The starting design was an 89-residue minibinder, modelled with its first helix and third strand lying against a DUF2642 domain-containing protein from Peribacillus deserti.

Target sequence: MAGGRSSSSNTGGGSMDSPSGRARLAFREFLQQSVGKRALFLTAEFPFLYIGEILEIIEDYVRVAVDTTEQPVFEDRNWIIHIDAIQVLYIETEGFPKIPELKD

Starting binder sequence: QEYEERLIKAFKILKEIIEKAVEESKDDLSLELEVDEEDEGEILFINFEKPDGPPLRFFFKAESPEERKFFKSIKEAAKKKIEKKKKKQ

This is the structural model for those sequences.
Amino acid sequence: MAGGRSSSSNTGGGSMDSPSGRARLAFREFLQQSVGKRALFLTAEFPFLYIGEILEIIEDYVRVAVDTTEQPVFEDRNWIIHIDAIQVLYIETEGFPKIPELKD
Amino acid sequence: QEYEERLIKAFKILKEIIEKAVEESKDDLSLELEVDEEDEGEILFINFEKPDGPPLRFFFKAESPEERKFFKSIKEAAKKKIEKKKKKQ
């Protein structure tokens, strides 16, 4: 069971030299390379499933300009998400299918 | 419960995207799996390679047995679609 009081999916790792620490660093670098791109996110915390543009990565956090959610009231907002809360990520890439619209 | 519904919805969306990528691609596609079980979580990279560009990658982080099941289901569905397309060519 994860320790700590941060987001529920955070394992509270204290081991930066572990394989999980290296995986997180590689994931953060991938996110850096994806700044400016539109992405589908599934996160462990509300609003869970949404589409937005990756604006910047600050340490272990991602700032996302959310453009589409299942609940439109949250659209057009910047969200700050801990990278450990991201469970699924799909980066919209030239030459591949666009992310379909989410239903209300 | 709400999270599980959204996980299933995300799975359906990703499956649809993968199926379209296989259908629309005229190039050879490859599927690579990177799994790191030592991290107490699995990160899957599904790579679709094109001659002119970066691969299309999906990142999954599975923290529960149920999430791992969904994750592997996406991988297997992608493998089947790629295999079927190559047989029909």

All structures and effects on binding described here were computed, not measured.

Along helix 1, binder Y3, L7 and A10 gathered around target L42, while binder R6 and K9 formed salt bridges with target E70. Farther along, binder I13, L14, I17, K20 and A21 covered a largely nonpolar surface that included target Y90, F96, P97 and P100. Strand 3 paired with a target strand through backbone hydrogen bonds from binder F59 and K61 to target L89 and Q87, respectively. Each variant was made from the best design so far, called the baseline.

With A10→L applied to helix 1, predicted binding weakened. The alanine had rested against target L42, and the leucine variant could not be placed reliably on the target. There may have been too little room for a larger side chain.

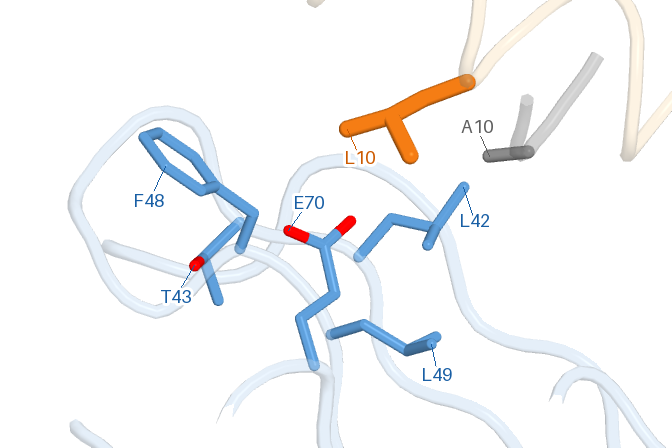
Binder A10→L near target L42, F48 and L49, with the old side chain gray, the new one orange and target residues blue. These views use one predicted model apiece and draw its polar contacts as dashes; only those that persist from model to model count as bonds in the text.

The L56→F variant, built from the same baseline, was the weaker predicted binder. In strand 3, the leucine had lain against target Y90 and F96. Phenylalanine kept the nonpolar character but gave no dependable binding geometry, so its rigid ring possibly fitted poorly beside those aromatic residues.

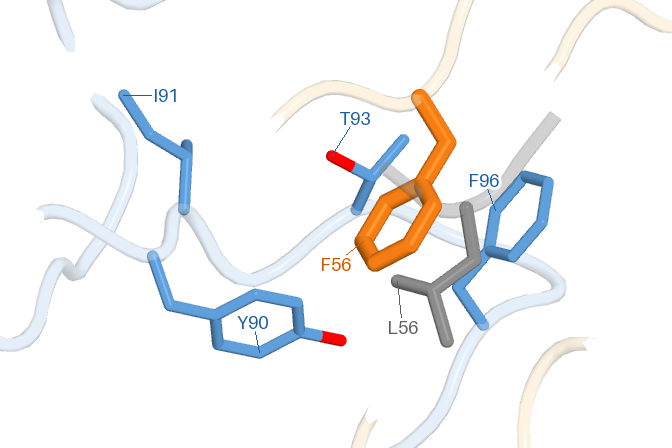
Binder L56→F with target Y90, I91, T93 and F96.

K20→M, in helix 1, was predicted to be detrimental to binding. The lysine had contacted target P97, whereas the methionine variant had no well-defined placement. A nonpolar chain is a reasonable partner for proline, so the old contact did not explain the loss.

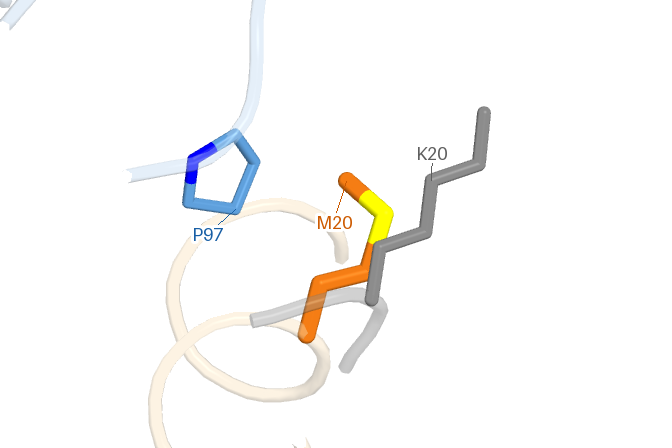
Binder K20→M beside target P97.

With F59→H, F60→Y and E67→K in place, modelled binding was weaker than for the baseline. In strand 3, binder F59 had met target F27 and L89, and binder F60 had met target V88. Binder E67, in helix 2, had only grazed target Q87. The new complex was too uncertain to read. Added polarity against nonpolar partners was a plausible cost, but could not be separated from the charge reversal.

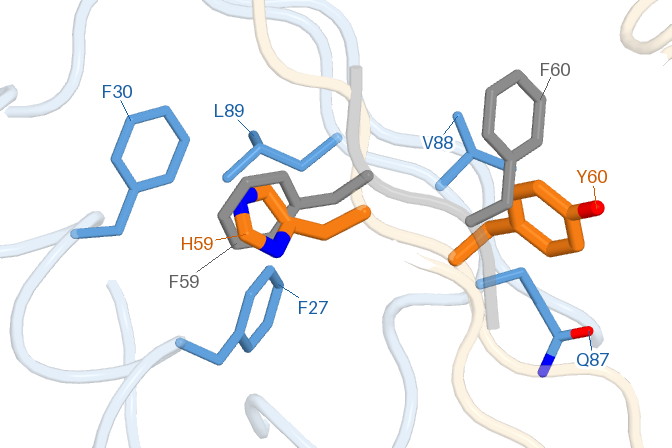
Binder F59→H and F60→Y with target F27, F30, V88 and L89.

When E67→D was applied alone, computed binding weakened. The edit kept the charge but shortened a side chain that had only just reached target Q87. No trustworthy arrangement emerged, and so marginal a contact offered little explanation.

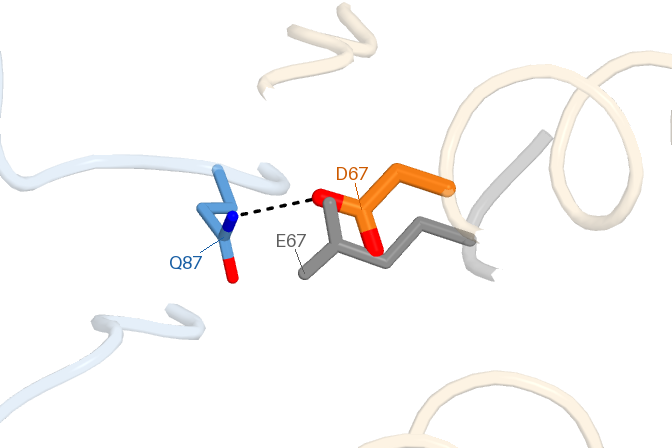
Binder E67→D beside target Q87.

The variant combining K9→M and K50→Y was predicted to bind more weakly than the baseline. Binder K9 had touched target L49 and paired with target E70. Binder K50, in a loop, had leaned on target F96 and hydrogen-bonded to the backbone of target G95. The new contacts could not be established. Losing either lysine's charged amino group might have mattered.

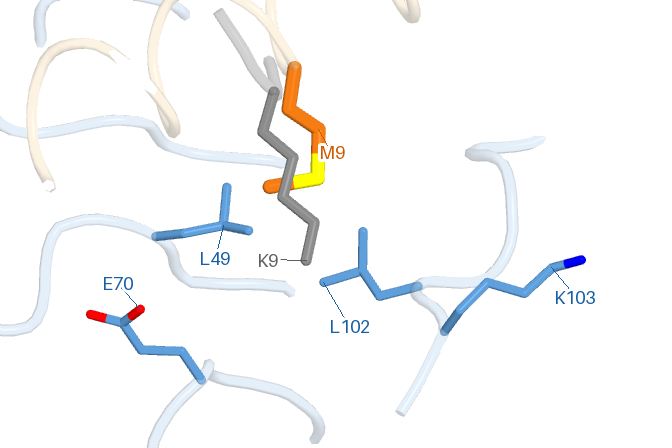
Binder K9→M with target L49, E70, L102 and K103.

Applied to helix 1, L14→T was predicted to harm binding. The leucine had covered target V88 and Y90, and the variant's position on the target was unresolved. A shorter, more polar threonine probably covered that patch less well.

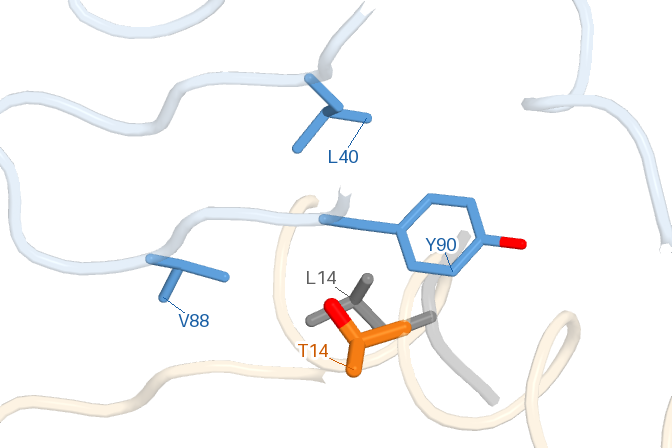
Binder L14→T with target L40, V88 and Y90.

With I13→W in the same helix, expected binding was weaker than for the baseline. The isoleucine had sat against target L40 and P100. Tryptophan may have been too bulky there, although no reliable complex was available to show a clash. The starting design remained the baseline.

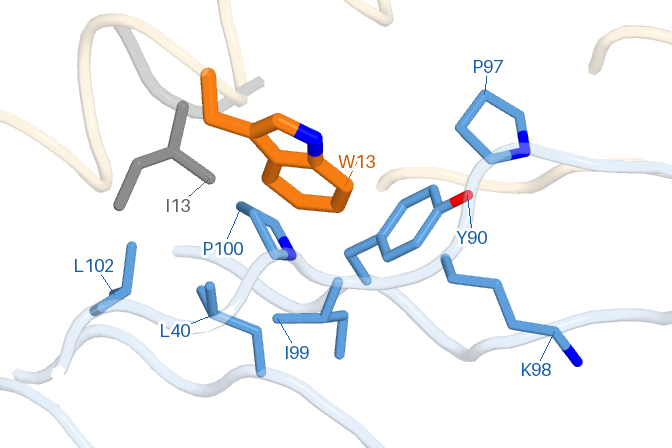
Binder I13→W with target L40, Y90, P97 and P100.

When R6→N and L56→M were applied together, predicted binding strengthened. In helix 1, binder N6 kept the arginine's contacts with target F48 and L49 but gave up its salt bridge to target E70. Binder M56 still lay against target Y90 and F96. Elsewhere, binder E2 gained contact with target F48, and binder L29 with target F96. Flexible methionine may have suited the aromatic patch better than the earlier phenylalanine, but neither edit was tested alone. Both entered the baseline.

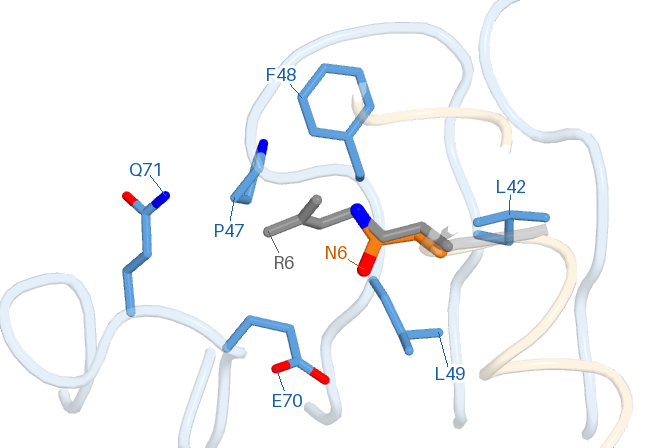
Binder R6→N with target F48, L49 and E70.

Built from that new baseline, the variant with E16→L and E24→N was the weaker binder in the model. Both sites lay in helix 1, at the fringe of the interface. Binder residue 16 brushed target P100 before and after, while residue 24 lost its faint contact with target P97. Binder A21 gained contact with target F96. These small shifts did not account for the decline, and the edits were dropped.

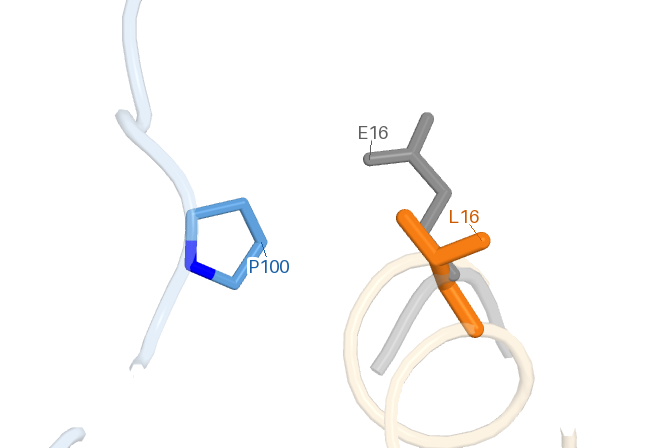
Binder E16→L beside target P100.

D36→Y, in strand 1, was predicted to benefit binding. The aspartate had scarcely reached target A23, whereas the tyrosine lay against both R22 and A23 in the target's helix. Binder E38 gained contact with target S20 and binder F45 with target A26, and binder R57 formed a hydrogen bond to target Q33. A hydrogen bond from binder E63 to target Q87 was lost. The broad ring probably offered the helix a packing surface that a short carboxylate could not. The edit was kept.

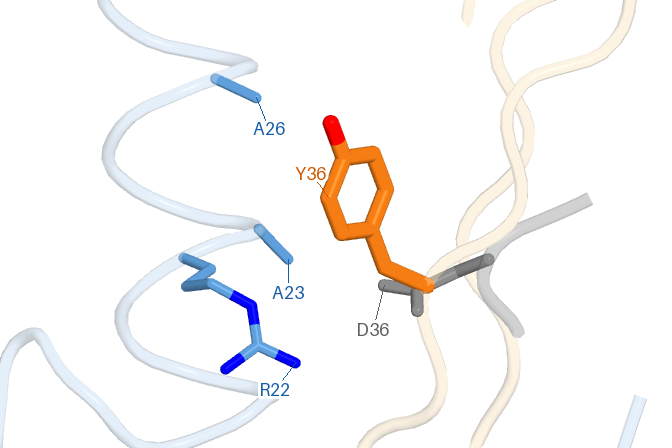
Binder D36→Y with target R22, A23 and A26.

With G41→E in strand 2, computed binding was stronger than for the baseline. The glycine had made no consistent target contact, and the glutamate only skimmed target S20. Nearby, however, binder E38 gained contact with target P19 and a hydrogen bond to the backbone of target S20, while binder I13 lost target L40. The benefit may have been indirect, with the replacement of a flexible glycine steadying this region. The edit was carried forward.

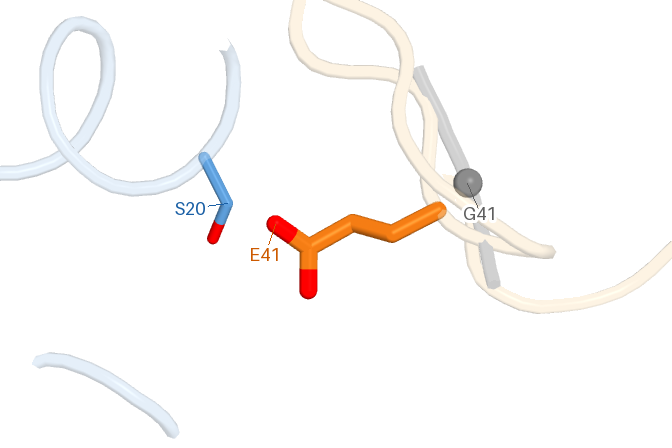
Binder G41→E beside target S20.

When F45→Y, F60→V and F71→Y were applied, predicted binding weakened greatly. In strand 2, binder Y45 kept the contacts with target A26, F27 and F30 and added a hydrogen bond to the backbone of target F27. Binder F60 and F71, the latter in helix 2, had both pressed against target V88. Now the valine merely grazed target Q87, and binder Y71 had no lasting contact. Binder I13 and L14 picked up target L40 and V88, respectively, but a hydrogen bond between the binder's K61 backbone and target Q87 disappeared. Lost aromatic cover over target V88 seemed a likely cause, though no edit was isolated. None was kept.

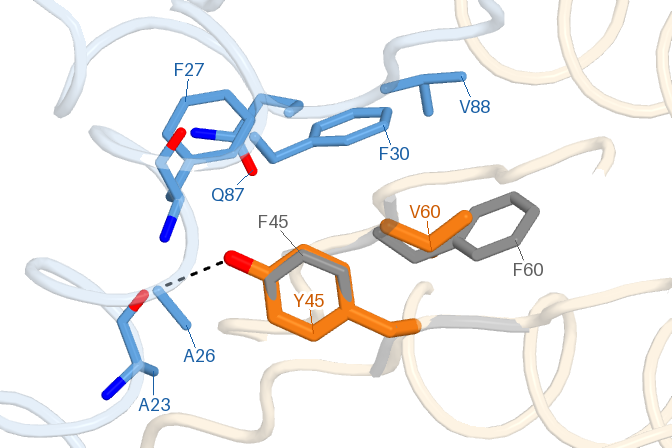
Binder F45→Y and F60→V with target A26, F27, F30, Q87 and V88.

The variant carrying F59→Y, F70→L and K88→R was a stronger predicted binder than the baseline. Binder Y59 retained the phenylalanine's contacts with target F27, F30, I86 and L89, including the backbone pairing with the last. Binder positions 70 and 88, in helix 2, had no persistent target contact before or after. Unlike the earlier histidine, tyrosine preserved a six-membered ring in this hydrophobic patch, but the unchanged contacts did not explain the gain or assign it to one edit. All three joined the baseline.

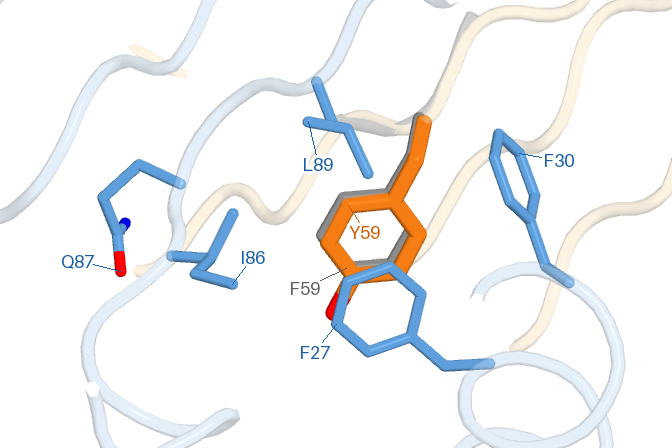
Binder F59→Y with target F27, F30, I86 and L89.

Together, Y36→F and M56→W were predicted to be severely detrimental to binding. Binder F36 held the tyrosine's contacts with target P19, R22 and A23. Binder W56, however, left target Y90 and F96 and only brushed target F30. Binder F45, K50 and P54 lost their respective links to target F30, G95 and T93, although binder K9 gained a salt bridge to target E70 and binder A10 met target L42. Taken with L56→F, this suggested that a bulky ring fitted poorly at binder position 56, without excluding a cost from the lost hydroxyl at 36. The baseline stood.

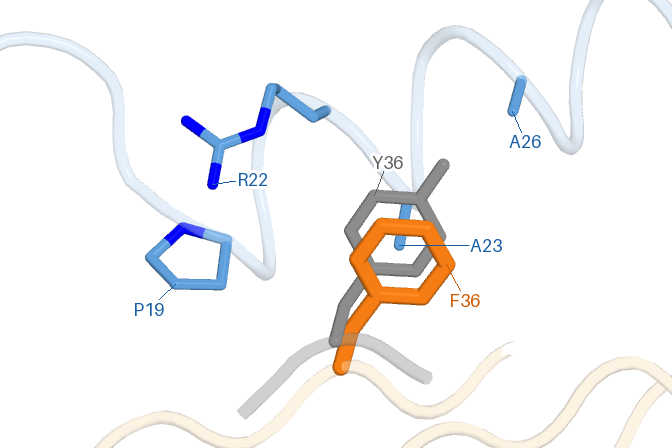
Binder Y36→F with target P19, R22, A23 and A26.

With L7→T and F71→M in place, modelled binding was weaker than for the baseline. In helix 1, the threonine still reached target L42, but binder M71 did not maintain the phenylalanine's contact with target V88. Binder Y3 gained a hydrogen bond to target Q87, binder K9 a salt bridge to target E70, and binder A10 a contact with target L42. As in the other variant that replaced binder F71, the binder's K61 backbone lost a hydrogen bond to target Q87. That ring may have supported the local packing, though threonine's smaller nonpolar surface could also have contributed. Neither edit was retained.

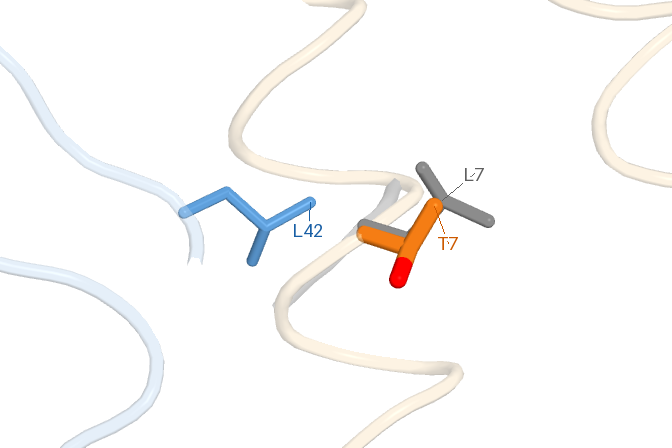
Binder L7→T beside target L42.

When F45→D and F48→L were applied to strand 2, predicted binding fell sharply. Binder F45 had covered target A26, F27 and F30, and the aspartate held none of them. Binder residue 48 only skimmed target F96 in either form. Binder L29, Y36 and E38 also lost target F96, R22 and P19, respectively, while binder K9, A10 and L14 gained links to target E70, L42 and V88. Placing a charge against a hydrophobic helix face was probably the larger cost, although the edits were not separated. Both were discarded.

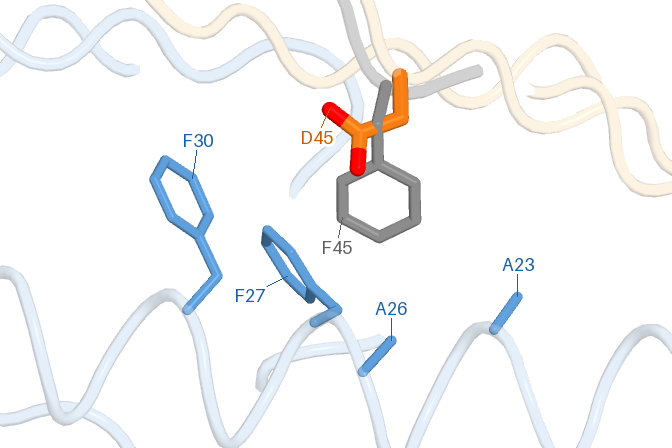
Binder F45→D with target A23, A26, F27 and F30.

The best design overall carried R6→N, D36→Y, G41→E, L56→M, F59→Y, F70→L and K88→R. Its predicted binding was far better than that of the start, and its interface was modelled with confidence.

Final binder sequence: QEYEENLIKAFKILKEIIEKAVEESKDDLSLELEVYEEDEEEILFINFEKPDGPPMRFYFKAESPEERKLFKSIKEAAKKKIEKKKKRQ

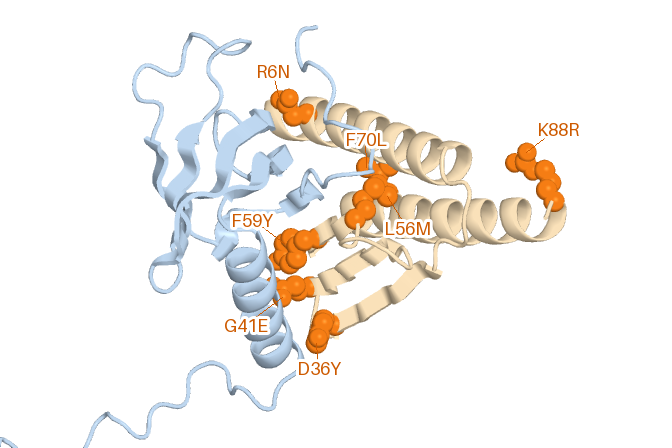
The whole final complex, with the target pale blue, the binder pale orange and side chains that differ from the start as orange spheres.

For this target, the predictions favored a paired strand flanked by nonpolar packing. Binder R57, Y59 and K61 made backbone hydrogen bonds with target I91, L89 and Q87. Aromatic side chains at binder positions 36, 45 and 59 covered the target helix from P19 to F30, and binder F60 and F71 covered target V88. Target Y90 and F96 appeared to prefer a non-aromatic hydrophobic chain, such as methionine, at binder position 56. Along helix 1, the favored design kept a small A10, aliphatic L7, I13 and L14, and lysines at 9 and 20. At the binder's edge, tyrosine at 36 and glutamate at 41 each improved predicted binding as single edits.

The predictions argued against extra bulk at binder positions 10, 13 and 56, threonine at 14 and aspartate at 67. Less directly, since the evidence came from combined edits, they disfavored a charge at binder position 45 and replacement of the phenylalanines over target V88. Added hydrogen bonds or salt bridges did not rescue variants that lost this nonpolar packing.